# A helical minibinder against a Mucilaginibacter DUF4136 protein

The surface covered here belongs to a DUF4136 domain-containing protein from Mucilaginibacter. It consists mostly of strands and loops, with a mix of hydrophobic, polar and charged side chains.

The target sequence, possibly one domain of the protein: MLAACGTMGQIGDSVRFSTSTAKLESALDSLYKNYPEYKIPATWAKYKSSIVKASPFTEDKFFYFKSNPEELYYVVLINDSVMTDDSARTRLAIRAVNRGSDKWILESGLDNDEEEAVIKRFDDEIVSKLRVYTKSKVLKEE

The starting binder, 74 residues long: SEKEEIIEELKKQARELLEEFQKAKTPEEKKAVKKKILPVYLKLEGVQLEQFVNGNPDPEVIKLVAEQKAALKQ

Computed backbone of the complex, before any changes:
Amino acid sequence: MLAACGTMGQIGDSVRFSTSTAKLESALDSLYKNYPEYKIPATWAKYKSSIVKASPFTEDKFFYFKSNPEELYYVVLINDSVMTDDSARTRLAIRAVNRGSDKWILESGLDNDEEEAVIKRFDDEIVSKLRVYTKSKVLKEE
Amino acid sequence: SEKEEIIEELKKQARELLEEFQKAKTPEEKKAVKKKILPVYLKLEGVQLEQFVNGNPDPEVIKLVAEQKAALKQ
């Protein structure tokens, strides 16, 4: 039964990158520089504050999507520091989604179709770009 | 409920792994236990967030998350 927990406490599986935390943080800086629309707008800053107070233990990342639907993703960067002797390994895990209210939507608040859409949007828009930024400069220039 | 049973199993796993960590004597042994702790920690931390947002925190989940985090930092 140990494997039965699946996505407990997060939306979908963690997304793994074969890179150091520092390199993934640098890739995130590049993402926000090239796609400033993913930055949390000032009018949504209060939602960031509410969820950060609830979970102070991880590196918090936020991705804003302006429409279809308008959403803010609360994502955590997980450093697999116990594997420092091996290739650097980091993960991103979606913890919650906000659709413009005081109540964050957790895994338990999504039906299967909604969950799949959340995962797909994150993969298509964020993960895909981060994989380019973490691979090499040659891939990006091509 | 099914979810409550899963949470209780995660708590049991965390308790057992923390005990195993305390008994580990070498850096290599501690590293091996940390690899086992990490996935349980990530799941329980998520449970902690959900319970807090829903206004129903479990004191043992809070304690285990904190202890696992401390172990992972060593």

All structures and changes in binding come from computation, not from measurement. Each candidate mutates the running best binder and is compared with it.

## The central stretch of helix 2

The first candidate is p.Val47Pro. The starting binder has no reliable placement on the target, so Val47 has no known partners. Where this mutation is made, predicted affinity slips. The placement stays uncertain, and proline, lacking a backbone amide hydrogen, probably disrupts the helix.

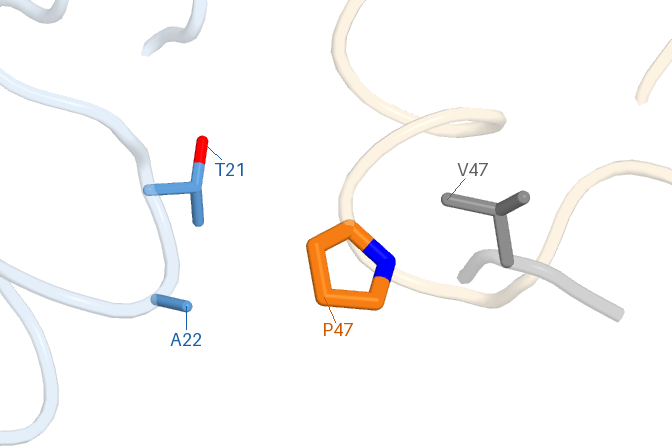
Binder p.Val47Pro near target Thr21 and Ala22, with the old binder laid onto the new pose, the old side chain gray, the new one orange and target residues blue. Throughout, dashed lines are the polar contacts of just the one model drawn; the text counts only contacts that most of the models share.

Next is p.Leu38Tyr, at a leucine whose contacts are likewise unknown. Predicted affinity for the target improves, and this becomes the running best. The binder now settles into a defined position. Tyr38 lies against target Phe57, Asp80, Val82 and Met83 and hydrogen-bonds to Asp80 and the Asn79 backbone. A ring tipped with a hydroxyl seems to suit this partly greasy, partly polar patch.

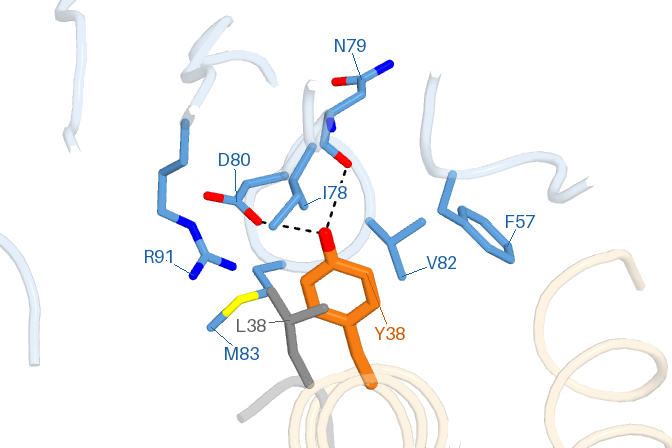
Binder p.Leu38Tyr with target Phe57, Asn79, Asp80, Val82 and Met83.

The mutation p.Tyr38Arg replaces that ring and its hydrogen-bonding hydroxyl. What it does in the model is reduce binding. The binder can no longer be placed with confidence, which suggests that a positive charge near target Asp80 cannot substitute for the tyrosine's fit.

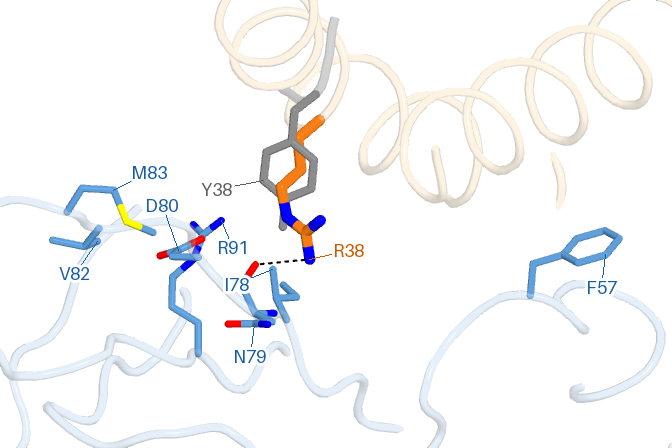
Binder p.Tyr38Arg with target Phe57, Asn79, Asp80 and Met83.

Further along, p.Leu49Phe changes a leucine nestled against target Ile51, Tyr74, Arg95 and Leu106. Here predicted affinity climbs sharply, and Phe49 joins Tyr38 in the running best. The ring keeps those partners and adds target Ala96, while neighboring binder Glu50 gains contact and a backbone hydrogen bond with target Gly9. The larger, flatter side chain probably fills the pocket more completely.

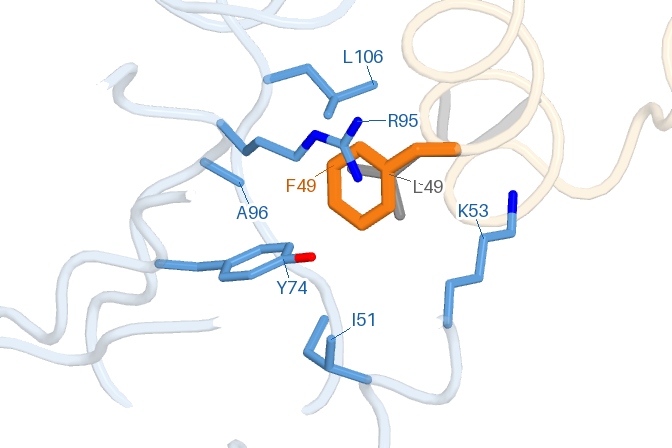
Binder p.Leu49Phe with target Ile51, Tyr74, Arg95, Ala96 and Leu106.

## The end of helix 2

In p.Glu50Ser + p.Asn54Tyr, the outgoing glutamate holds that bond to target Gly9 and touches Leu106, while the asparagine only grazes target Lys103 and Leu106. Computed affinity worsens. Ser50 loses Gly9 and just brushes Leu106. Tyr54 rests on Leu106 and hydrogen-bonds to target Ser108, and binder Lys3 gains a salt bridge to target Glu107. These additions apparently fail to compensate, though neither mutation can be blamed separately.

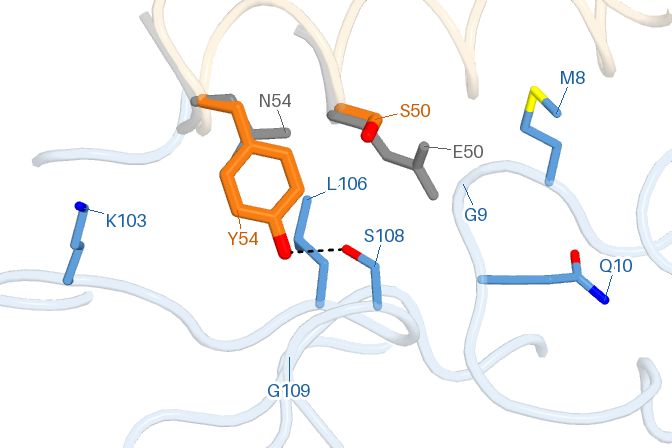
Binder p.Glu50Ser + p.Asn54Tyr with target Gly9, Lys103, Leu106 and Ser108.

The pair p.Phe49Val + p.Glu50Asp shortens both the residue in the target's Tyr74 pocket and the one reaching target Gly9. Its effect is to reduce predicted binding greatly. No dependable binding position remains. Losing bulk and reach together is a plausible cause, but this candidate cannot separate the two.

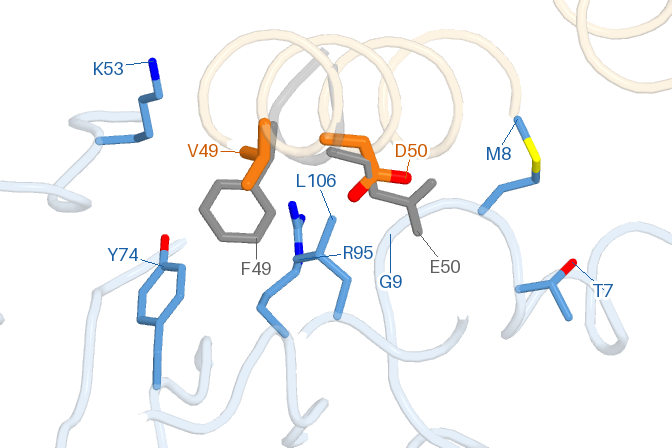
Binder p.Phe49Val + p.Glu50Asp with target Gly9, Tyr74, Arg95 and Leu106.

## Helix 2 around positions 38 to 43

With p.Tyr38Asn, the binder gives up the ring that touches target Phe57, Asp80 and Met83 and bonds to Asn79 and Asp80. Predicted affinity falls steeply. Asn38 still bonds to Asp80 and touches Val82 and Met83, but it misses Phe57 and Asn79, and the binder shifts. Binder Lys35 loses its salt bridge to target Asp85, and binder Tyr41 its hydrogen bond to target Ser55. A small polar group seems unable to hold the helix in register.

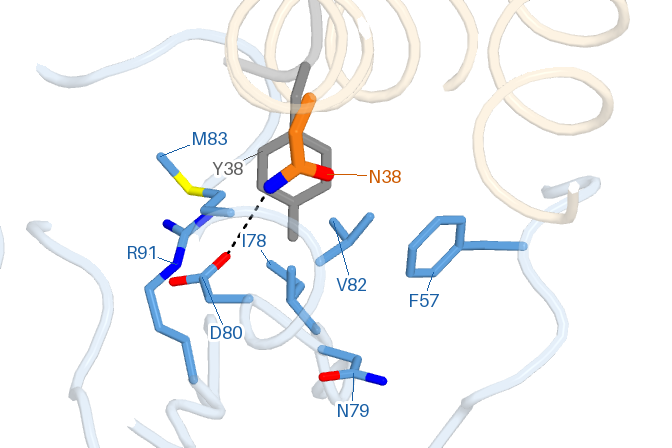
Binder p.Tyr38Asn with target Phe57, Asn79, Asp80, Val82 and Met83.

The candidate p.Lys43Ile alters a lysine in only faint contact with target Met8. Modelled affinity for the target worsens. Ile43 lies against target Cys5 and Met8, and other new contacts appear, but binder Ile7 loses Met8, Lys34 loses target Met83, and the Lys35 salt bridge breaks. The local hydrophobic gain may come at the expense of the wider fit.

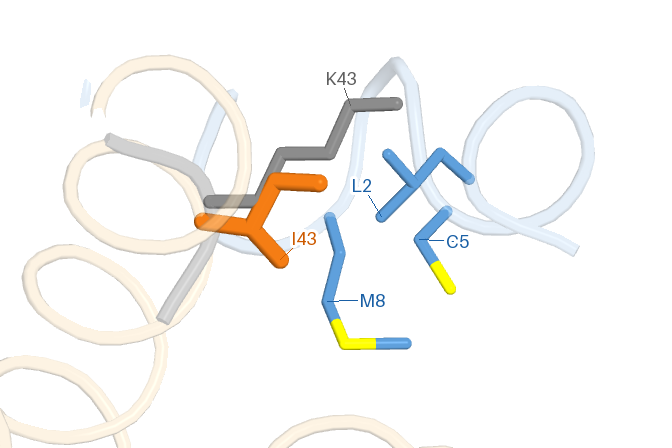
Binder p.Lys43Ile with target Leu2, Cys5 and Met8.

Next door, p.Leu42Ser replaces a leucine that rests on target Ile78. What this does is cut predicted binding severely. Ser42 makes no lasting contact, binder Ile6 and Ile7 leave target Met8, and Tyr38 leaves target Phe57. The leucine probably supports the packing around it as well as covering Ile78.

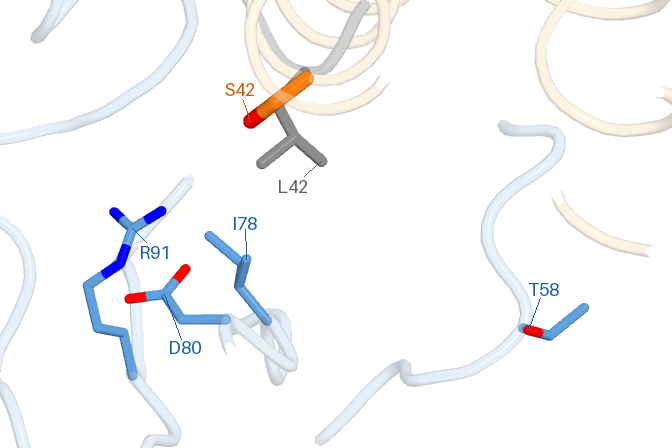
Binder p.Leu42Ser with target Thr58, Ile78, Asp80 and Arg91.

The mutation p.Leu42Phe puts a ring in place of the same leucine on target Ile78. Where it is made, predicted affinity drops a long way. Phe42 still touches Ile78, so the contacts do not explain the loss. Taken with serine, it suggests that this site needs leucine's size and shape as well as its hydrophobicity.

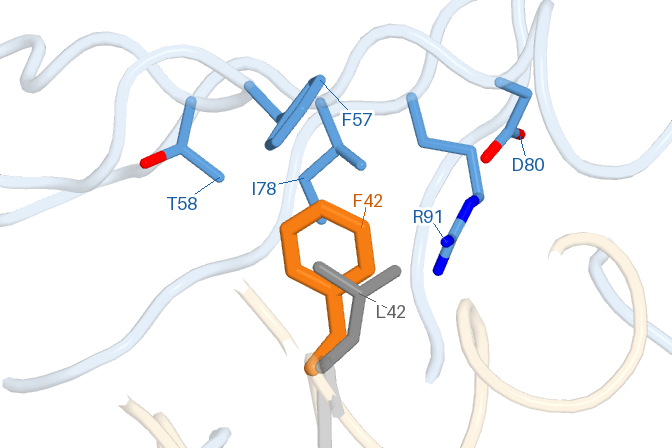
Binder p.Leu42Phe with target Phe57, Thr58, Ile78 and Arg91.

## The end of helix 2 and its helix 3 neighbor

The charge reversal p.Glu50Arg removes the glutamate touching target Gly9 and Leu106. Predicted affinity is roughly maintained, and the running best keeps Glu50. Arg50 retains Leu106 but not the Gly9 hydrogen bond, while binder Lys3 and Lys69 lose target Met8 and Pro56, respectively. Neither that bond nor the negative charge appears essential, and a long side chain reaching Leu106 may suffice.

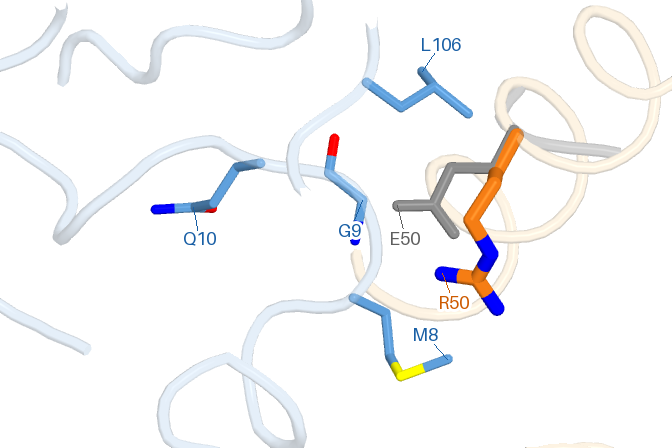
Binder p.Glu50Arg with target Met8, Gly9, Gln10 and Leu106.

In p.Val53Ile + p.Lys69Glu, the valine sits against target Trp104 and Leu106, and the helix 3 lysine against target Pro56. The pair boosts predicted binding, and both mutations enter the running best. Each new residue keeps its predecessor's partners. Isoleucine may cover the hydrophobic patch better, or glutamate may improve the charge balance, but neither is tested alone.

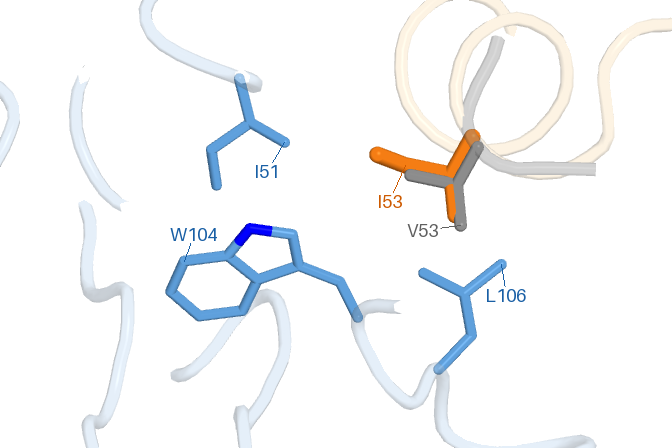
Binder p.Val53Ile with target Ile51, Trp104 and Leu106.

On this background, p.Phe49Val alone takes the ring away from target Ile51, Tyr74, Arg95, Ala96 and Leu106. Computed affinity slips. Val49 reaches only Tyr74 and Arg95. Together with the leucine result, this points to a pocket that rewards a large side chain.

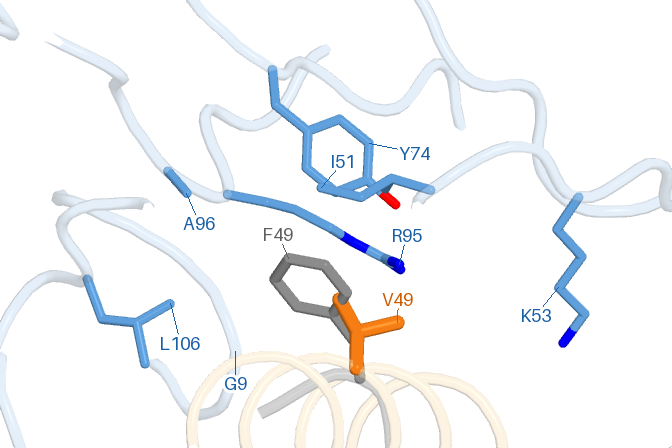
Binder p.Phe49Val with target Ile51, Tyr74, Arg95, Ala96 and Leu106.

The candidate p.Asn54Ser trims a residue that merely skims target Leu106. Predicted affinity is about the same, and Asn54 stays. Serine makes an equally faint contact, so the two small polar residues look interchangeable here.

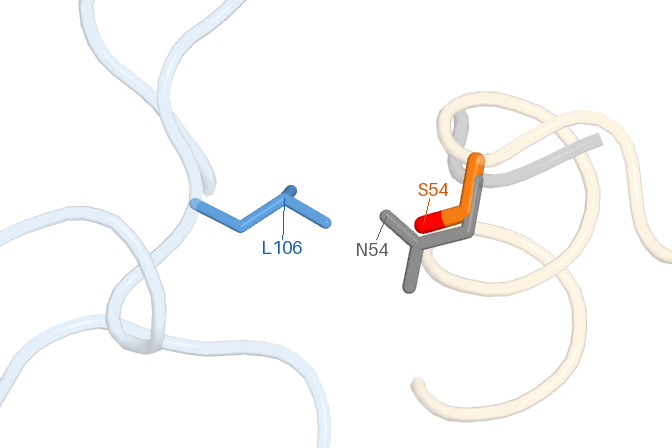
Binder p.Asn54Ser with target Leu106.

## The start of helix 2, and helix 3

The mutation p.Ala32Ile enlarges an alanine with no consistent target contact. It leaves modelled binding essentially as it was and is not carried forward. Ile32 also stays clear of the target, so its added bulk presumably has nothing there to bury against.

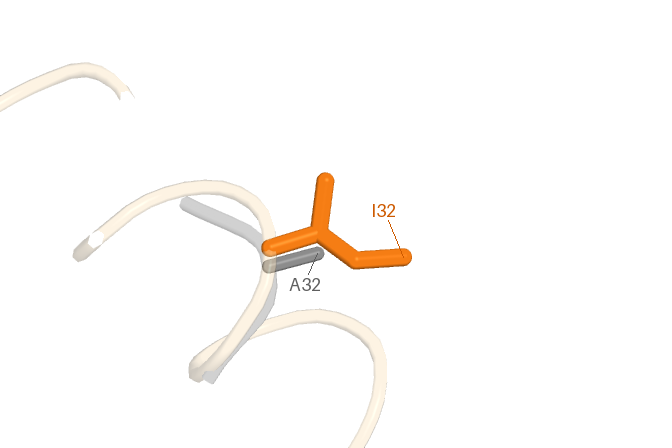
Binder p.Ala32Ile, with no target residue close enough to draw.

With p.Tyr38Lys, the binder exchanges a tyrosine that now touches target Phe57, Val82 and Met83 and bonds to the Asn79 backbone. Predicted affinity declines. Lys38 keeps only Met83. Like arginine and asparagine, it probably lacks the shape to span the hydrophobic and polar parts of this patch.

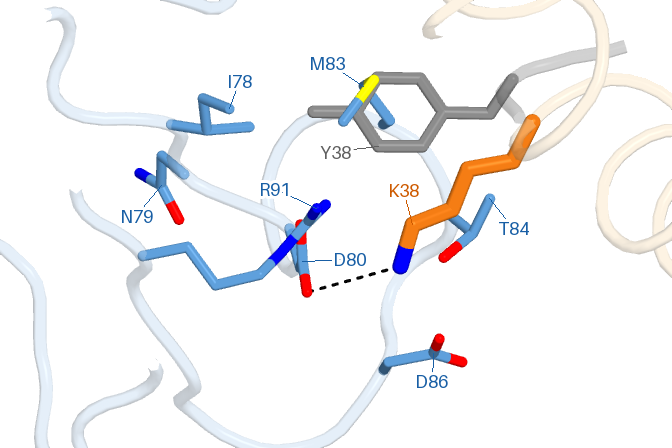
Binder p.Tyr38Lys with target Ile78, Asn79, Asp80 and Met83.

In helix 3, p.Ala70Lys adds a charge where alanine has no stable target partner. Expected affinity is more or less maintained, and the running best keeps Ala70. Lys70 finds no partner either, which likely explains the indifference.

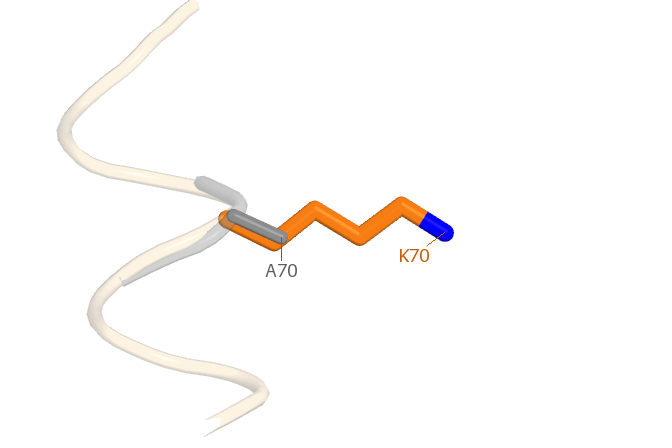
Binder p.Ala70Lys, with no target residue close enough to draw.

Also in helix 3, p.Val65Ile lengthens a valine that makes no sustained contact with the target. What it does is boost predicted binding, and it becomes the running best. Ile65 stays off the target too, so contacts do not account for the gain. Better packing within the binder is one possibility.

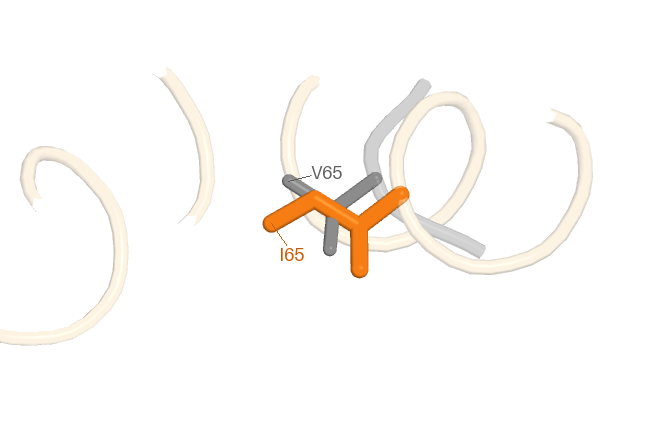
Binder p.Val65Ile, with no target residue close enough to draw.

## The whole interface

The best design overall carries p.Leu38Tyr + p.Leu49Phe + p.Val53Ile + p.Val65Ile + p.Lys69Glu. It is predicted to bind far better than the start, with a confidently modelled interface.

Its sequence: SEKEEIIEELKKQARELLEEFQKAKTPEEKKAVKKKIYPVYLKLEGVQFEQFINGNPDPEVIKLIAEQEAALKQ

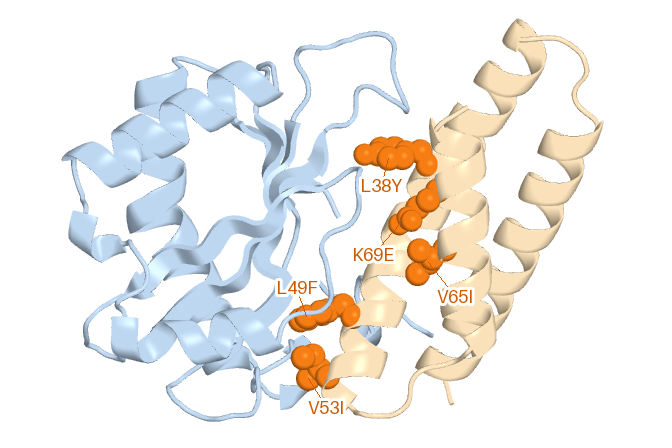
The final complex, with the target pale blue, the binder pale orange and side chains that differ from the start as orange spheres.

The predictions favor a binder anchored through helix 2. Position 38 does best as tyrosine, its ring against target Phe57 and Met83 and its hydrogen bond to the Asn79 backbone. Position 42 prefers leucine on target Ile78. Position 49 favors a large aromatic in the pocket formed by target Ile51, Tyr74, Arg95, Ala96 and Leu106. Position 50 accepts a long side chain of either charge beside target Leu106.

Around this core, the model places binder Ile53 on target Trp104 and Leu106, helix 1 on target Met8, and helix 3 on target Pro56 and Phe57. Binder Lys31 and Lys35 form salt bridges with target Asp85, and binder Glu45 with target Arg95. Isoleucine is favored at 65, as is Ile53 paired with Glu69, while the changes tried singly at 32, 54 and 70 make little difference.

The predictions argue against proline at 47, charged or small polar residues at 38, a much smaller or bulkier residue at 42, a small one at 49, and isoleucine at 43, whose new contacts come with losses elsewhere.